# Designing a minibinder against BHAP_0762

The surface this binder covers is a helical stretch of the target, with oily side chains set among charged ones, bordered by loops and a strand. The target is the UPF0102 protein BHAP_0762 from Bifidobacterium, possibly just one domain of it, and the binder is a helical protein of 76 residues.

Target sequence: MNDVPPDQLTLQELYDAIADYTLPPAMLGVLGEHIAARWLEEHGYTVISRNWHSRFGELDLVVMNADRRLIFVEVKTRRSTRFGIPQESVTARKQANLKRTVAYWFMEPEHRIPHIGTRFDVIAILAPIGMEPTVNHIEGAF

Starting binder: SSEEAERELARELAFLVLEKGEETGEVEQAFRALVQFLEGQGNIAVYRDGLRTAVDRLRERGKDEAAEILRRVLEE

Modelled complex:
Amino acid sequence: MNDVPPDQLTLQELYDAIADYTLPPAMLGVLGEHIAARWLEEHGYTVISRNWHSRFGELDLVVMNADRRLIFVEVKTRRSTRFGIPQESVTARKQANLKRTVAYWFMEPEHRIPHIGTRFDVIAILAPIGMEPTVNHIEGAF
Amino acid sequence: SSEEAERELARELAFLVLEKGEETGEVEQAFRALVQFLEGQGNIAVYRDGLRTAVDRLRERGKDEAAEILRRVLEE
Repeated sequence: MNDVPPDQLTLQELYDAIADYTLPPAMLGVLGEHIAARWLEEHGYTVISRNWHSRFGELDLVVMNADRRLIFVEVKTRRSTRFGIPQESVTARKQANLKRTVAYWFMEPEHRIPHIGTRFDVIAILAPIGMEPTVNHIEGAF
Repeated sequence: SSEEAERELARELAFLVLEKGEETGEVEQAFRALVQFLEGQGNIAVYRDGLRTAVDRLRERGKDEAAEILRRVLEE
């Protein structure tokens, strides 16, 4: 069990934690989402929202790029490519649910943020035990 | 996705954001945020058509004030 809250870890510490063979399987997705957020911050994005919940689903991350575009990021994390490369696409059904969730996200007063537009991205993380993970950022996935 | 599916999504979203707007007393702001989001998604004519028919559905359900607000937002 990881006793240190992931939001207090550096990107390298997150990489070490997700590669650790003692990591409970339930924590894989949690660490993957923290890696994505930290990775985006290091690549010039500002994190606006994390793990936002609605009755229609969740938004894993909402970020803003340097041009002030709001970007809704779906995070996908896997241990191996045994059954192929992590799925980078988002199904039509998931896309509609994400749009419902985003419409609801904009209804919160704290989300009245000036922006020039929106985009949906995917971050796919391959995180083998004992190895540094790889992060694949797919801009405009749909 | 088909144009009809997108029109129906737009109508569904109009009722969704109305529900939240009524809870917060901010119906016009809710509709304006929805229109801005959908205009950024492409297929703007399809989404606007869906929202126009949502005005009619709102009136049919006795939501005349909400319908008039949405109509005004769409004409801007």

All structures and outcomes here are computed, so experiments might show something different. Each round edits the reference, meaning the best design so far, and is judged against it. Edited residues always belong to the binder.

## Round 1

Problem: What does Glu26Gln do in the loop after the first helix?

Solution: It is predicted to diminish binding. Glu26 forms a salt bridge with the target's Arg112, whereas glutamine offers a neutral hydrogen bond. Losing the charge attraction probably costs more than the binder's Gln41 gains by settling against the target's Phe120. The starting design remains the reference.

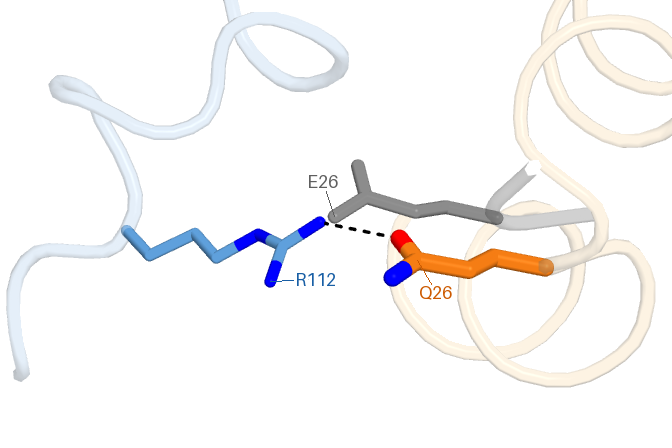
Glu26Gln beside the target's Arg112, with the old side chain in gray, the new one in orange and target residues in blue. These views use one predicted model apiece and draw its polar contacts as dashes; the text counts only contacts that most of the models share.

## Round 2

Problem: How does the binder fare with Lys20Arg in the first helix and Phe37Asp in the second?

Solution: Predicted affinity is far lower, and both edits are dropped. In the reference, Lys20 lies against the target's Tyr104 and Met107 and pairs with its Glu108, while Phe37 nestles among the target's Lys99, Val102, Phe106 and Phe120. The variant cannot be placed reliably. A charge in that oily pocket is a plausible cause, but the edits are not separated.

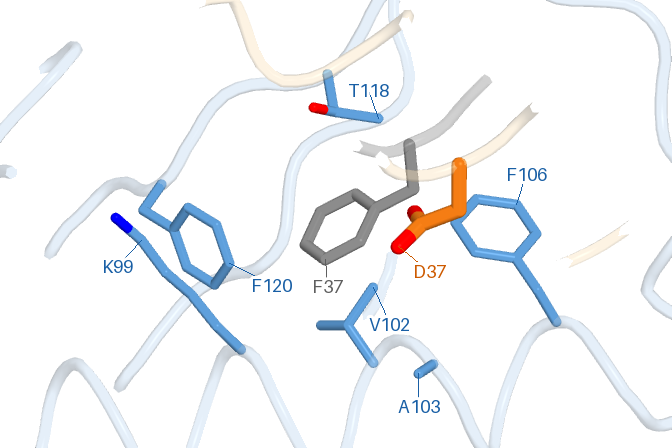
Phe37Asp with the target's Lys99, Val102, Phe106 and Phe120.

## Round 3

Problem: What follows from Leu9Met, in the first helix, together with Phe37Ile?

Solution: The variant is expected to be a much weaker binder and is set aside. Leu9 normally rests on the target's Arg100, but no dependable binding arrangement emerges after these edits. Both keep a hydrophobic side chain, so shape may matter: methionine is more flexible than leucine, and isoleucine lacks phenylalanine's broad ring.

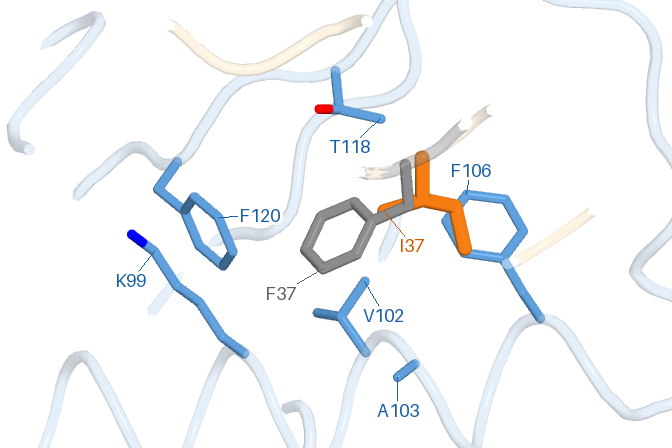
Phe37Ile, overlaid on the earlier design's pose, near the target's Val102, Phe106 and Phe120.

## Round 4

Problem: What happens when Glu26Gln is combined with Tyr47Ala in the third helix?

Solution: The pair is predicted to bind far more weakly, so the reference stands. Glu26 bridges to the target's Arg112 and Tyr47 only grazes its Lys99; the variant's position is uncertain. Since Glu26Gln alone is milder, removing the tyrosine seems to add harm. Its slight contact hardly explains this, though the ring might support the binder's own fold.

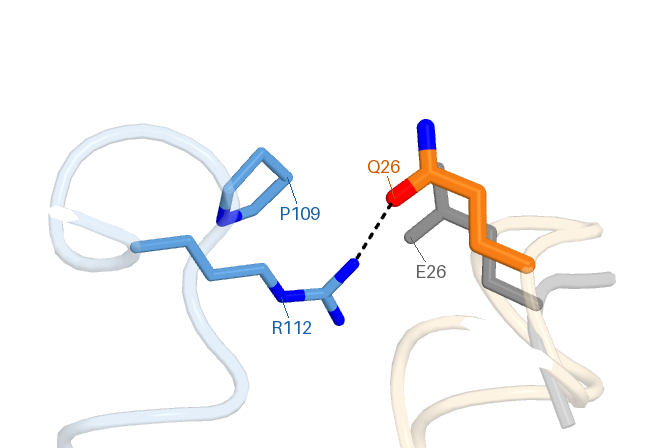
Glu26Gln near the target's Pro109 and Arg112.

## Round 5

Problem: What is the effect of Glu12Ile and Lys20Arg, both in the first helix?

Solution: Together they are predicted to diminish binding sharply, and neither is kept. Glu12 leans on the target's Arg100 and forms a salt bridge that isoleucine cannot make. Arginine keeps the charge of Lys20 but brings a bulkier tip to the target's Tyr104 and Met107. With no trustworthy model of the complex, either edit could be responsible.

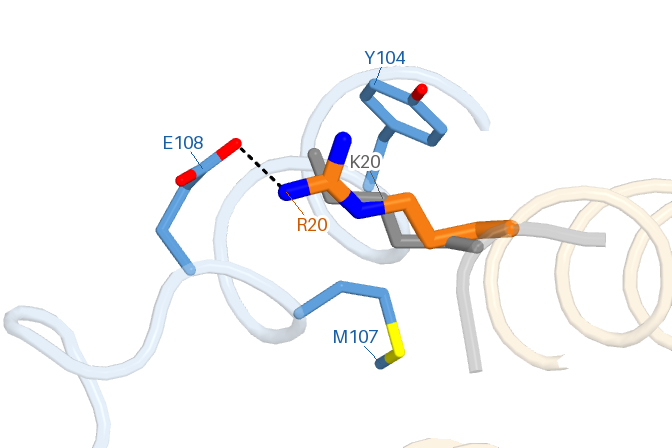
Lys20Arg with the target's Tyr104, Met107 and Glu108.

## Round 6

Problem: How does Leu13Asp, midway along the first helix, affect the design?

Solution: Predicted affinity is much lower, and the leucine stays. Leu13 sits against the target's Arg100, while the aspartate variant finds no convincing placement. An acid near arginine may look attractive, but this position probably needs nonpolar bulk against the arginine's hydrocarbon stem. Aspartate is also poor at supporting a helix.

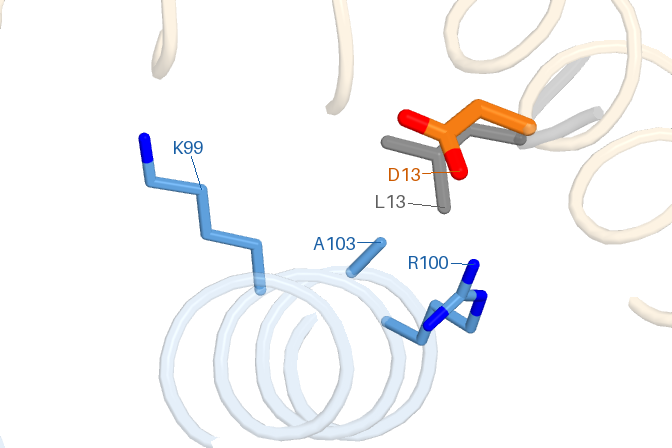
Leu13Asp, superimposed on the earlier design's pose, with the target's Lys99, Arg100 and Ala103.

## Round 7

Problem: What does Phe37Glu do on its own?

Solution: It is predicted to bind much more weakly and is discarded. The phenylalanine fills the space among the target's Lys99, Val102, Phe106 and Phe120, and without it the docking becomes unreliable. This single edit isolates the position's importance. Given the aspartate and isoleucine variants too, a large aromatic ring appears to suit the pocket.

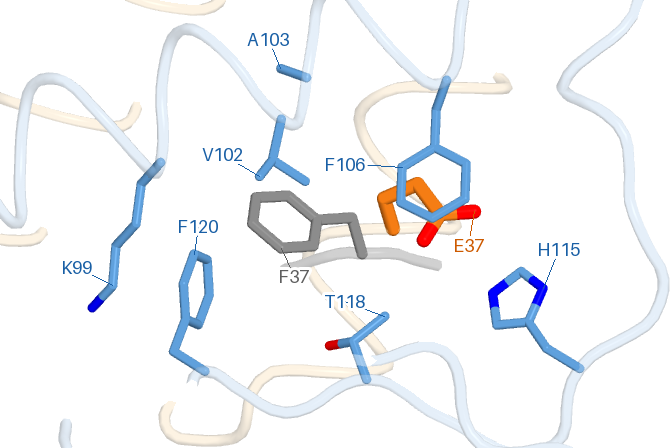
Phe37Glu amid the target's Lys99, Val102, Phe106 and Phe120.

## Round 8

Problem: What comes of Asn43Ser, in the loop before the third helix?

Solution: This edit is predicted to boost binding greatly, and the variant becomes the reference. Neither asparagine nor serine touches the target consistently. Elsewhere, the binder's Leu16 gains contact with the target's Arg100 and its Glu19 hydrogen-bonds to the target's Tyr104, while Lys20 loses its salt bridge to the target's Glu108. The effect looks indirect, perhaps because serine steadies the start of the third helix.

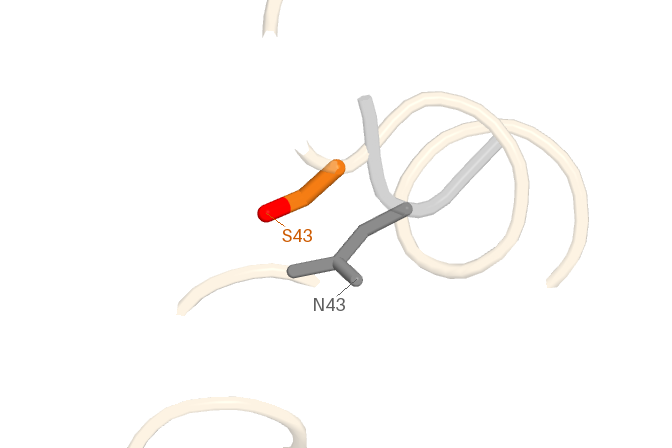
Asn43Ser, with no target residue near enough to be drawn.

## Round 9

Problem: How do Leu13Val and, in the second helix, Gln29Asp change the prediction?

Solution: A far weaker binder is expected, and the reference is unchanged. Leu13 meets the target's Arg100, and Gln29 lies along its Arg112 and hydrogen-bonds to it. The new contacts cannot be established. Both replacements are shorter and less comfortable in a helix, so either may undermine the fit.

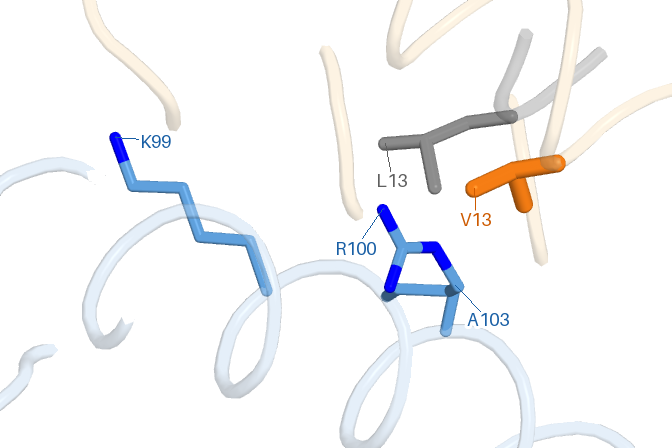
Leu13Val near the target's Lys99, Arg100 and Ala103.

## Round 10

Problem: What about Leu13Phe with Gln29Glu?

Solution: Predicted affinity is far lower, so neither edit survives. The reference's contacts with the target's Arg100 and Arg112 give way to an ill-defined complex. Phenylalanine may be too bulky at position 13. Glutamate could in principle pair with Arg112, but any such benefit does not rescue this combination.

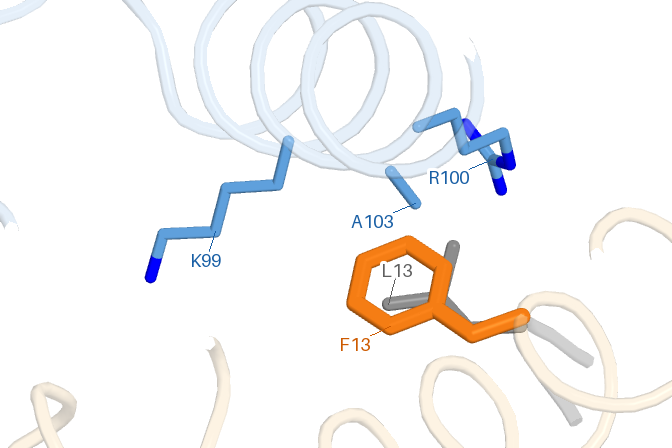
Leu13Phe beside the target's Lys99, Arg100 and Ala103.

## Round 11

Problem: What is the result of Glu19Met in the first helix?

Solution: The design is predicted to bind more weakly, and glutamate is retained. Glu19 makes a salt bridge with the target's Arg55 and a hydrogen bond with its Tyr104; methionine makes no lasting contact. The binder's Gln36 also loses its hydrogen bond to the backbone of the target's His115. Lys20 regains its pairing with the target's Glu108, apparently too little to compensate.

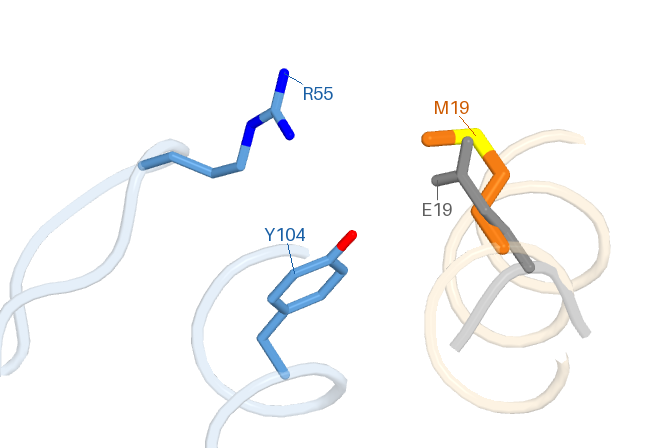
Glu19Met with the target's Arg55 and Tyr104.

## Round 12

Problem: How does the first helix respond to Leu16Glu and Lys20Ile?

Solution: These edits are predicted to diminish binding severely and are left behind. Leu16 fits against the target's Phe56 and Arg100, and Lys20 against its Met107, but the variant has no credible docked position. Glutamate puts charge beside an aromatic ring and isoleucine removes lysine's reach; their separate costs are unknown.

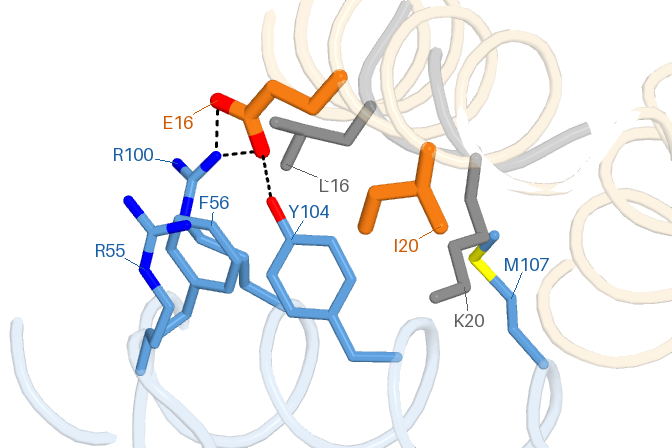
Leu16Glu and Lys20Ile with the target's Phe56, Arg100, Tyr104 and Met107.

## Round 13

Problem: What do Leu9Thr and Leu16Phe do together?

Solution: The result is expected to be a much weaker binder, and the reference holds. Leu9 covers the target's Lys99 and Arg100, whereas threonine only brushes Arg100. Phe16 keeps the leucine's contact with the target's Phe56 but loses Arg100. Hydrogen bonds from the binder's Glu19, Gln36 and Tyr47 to the target's Tyr104, His115 and Lys99, respectively, also vanish, suggesting that the whole interface loosens.

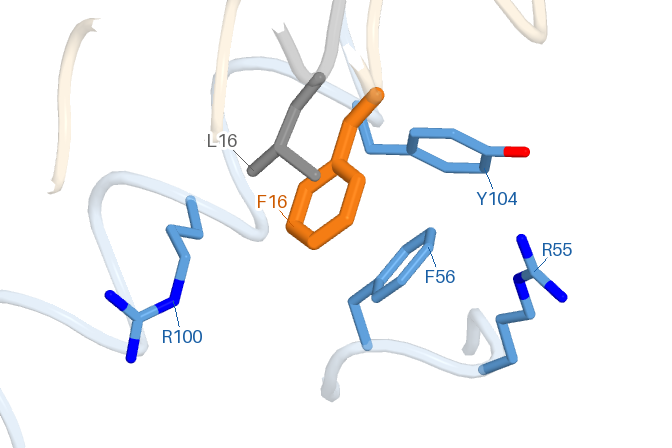
Leu16Phe among the target's Arg55, Phe56, Arg100 and Tyr104.

## Round 14

Problem: What is the outcome of Leu13Ile with Val17Ser, one helical turn apart?

Solution: The variant is predicted to bind far more weakly and is not adopted. Ile13 keeps the target's Arg100 and adds its Ala103, while Ser17, like valine, touches its Met107. Lys20 recovers the salt bridge to the target's Glu108, but the binder's Ala30 loses Met107 and its Glu19 loses the bond to Tyr104. These shifts only partly explain the drop; a small polar serine may cover methionine poorly.

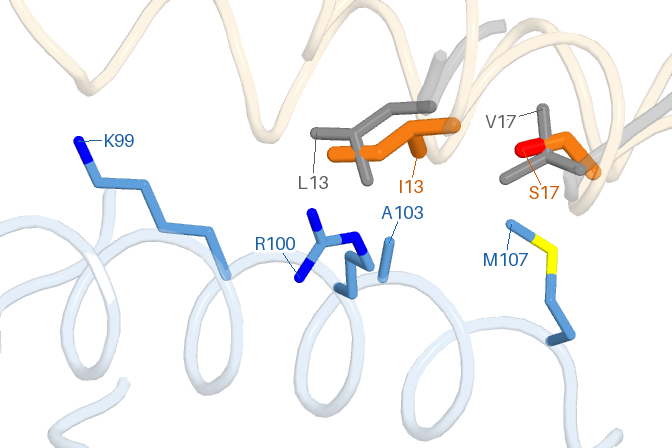
Leu13Ile and Val17Ser facing the target's Arg100, Ala103 and Met107.

## Round 15

Problem: What follows from Ala33Ile in the second helix and Gly42Pro in the loop after it?

Solution: Predicted affinity is higher, and both edits enter the reference. Alanine scarcely reaches the target's Phe106 and Met107, while isoleucine sits snugly against them. The binder's Lys20 gains contact with the target's Tyr104, though Gln36 loses its bond to the target's His115 backbone. Position 42 has no persistent contact before or after. Better hydrophobic filling is a likely contributor, but proline may also help by stiffening the loop.

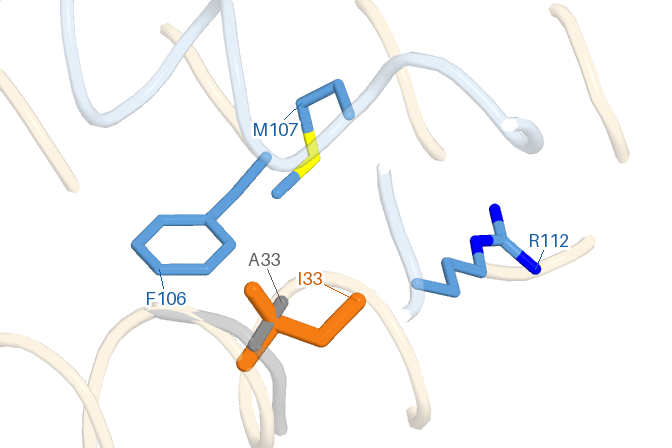
Ala33Ile with the target's Phe106, Met107 and Arg112.

## Round 16

Problem: How does the binder fare with Gly40Ser, at the end of the second helix, and Ile44Ala in the third?

Solution: It is predicted to bind more tightly and becomes the reference. Gly40 makes only glancing contact with the target's Thr118. Serine rests against the target's Gly117 and hydrogen-bonds to both the backbone and the side chain of Thr118. Position 44 stays out of regular contact. The new bonds offer a plausible explanation, although serine is not tested alone.

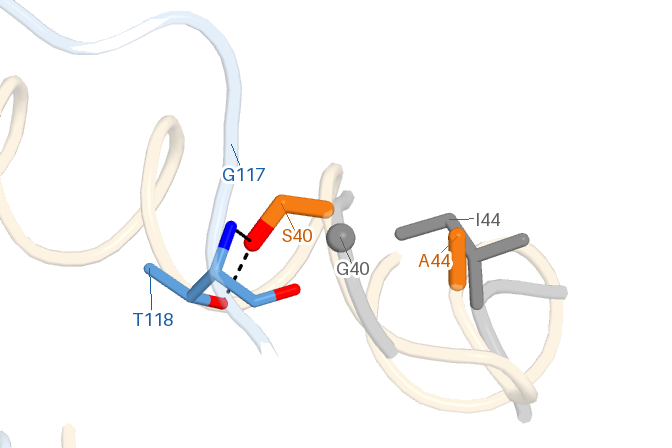
Gly40Ser and Ile44Ala, with the target's Gly117 and Thr118.

## What this target wants from a binder

The best design overall carries Ala33Ile, Gly40Ser, Gly42Pro, Asn43Ser and Ile44Ala. It is expected to be a far stronger binder than the start, and its interface is modelled with confidence.

Final binder: SSEEAERELARELAFLVLEKGEETGEVEQAFRILVQFLESQPSAAVYRDGLRTAVDRLRERGKDEAAEILRRVLEE

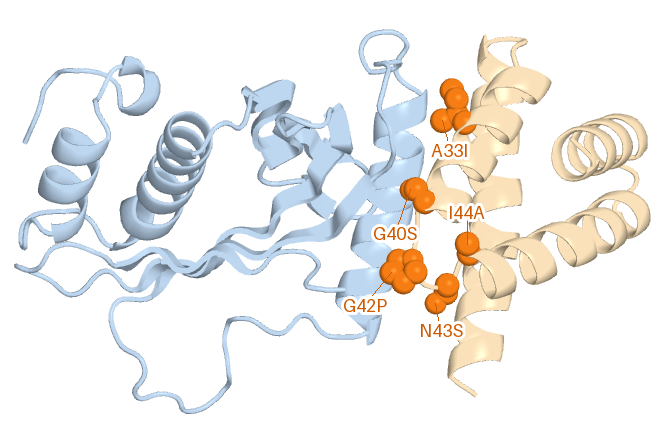
The whole final complex, with the target in pale blue, the binder in pale orange and side chains that differ from the start as orange spheres.

The predictions favor a closely fitted hydrophobic center. The binder's Phe37 supplies an aromatic ring for the pocket around the target's Val102, Phe106 and Phe120, with Ile33 covering the target's Phe106 and Met107. Along the first helix, leucines at 9, 13 and 16 surround the target's Arg100, while Val17 and Lys20 meet its Met107.

Around that center, they favor acids at binder positions 12, 19 and 26, paired with the target's Arg100, Arg55 and Arg112, respectively. The binder's Ser40 and Gln41 provide hydrogen bonds to the target's Thr118, and its Tyr47 provides one to Lys99. Serine at binder position 43 is strongly favored despite having no regular contact.

The clearest things to avoid, according to the predictions, are acids at binder positions 13 and 37 and loss of the negative charge at 19 or 26. Hydrophobic swaps at 9, 13, 16 and 37 also call for caution, although that evidence comes only from paired edits.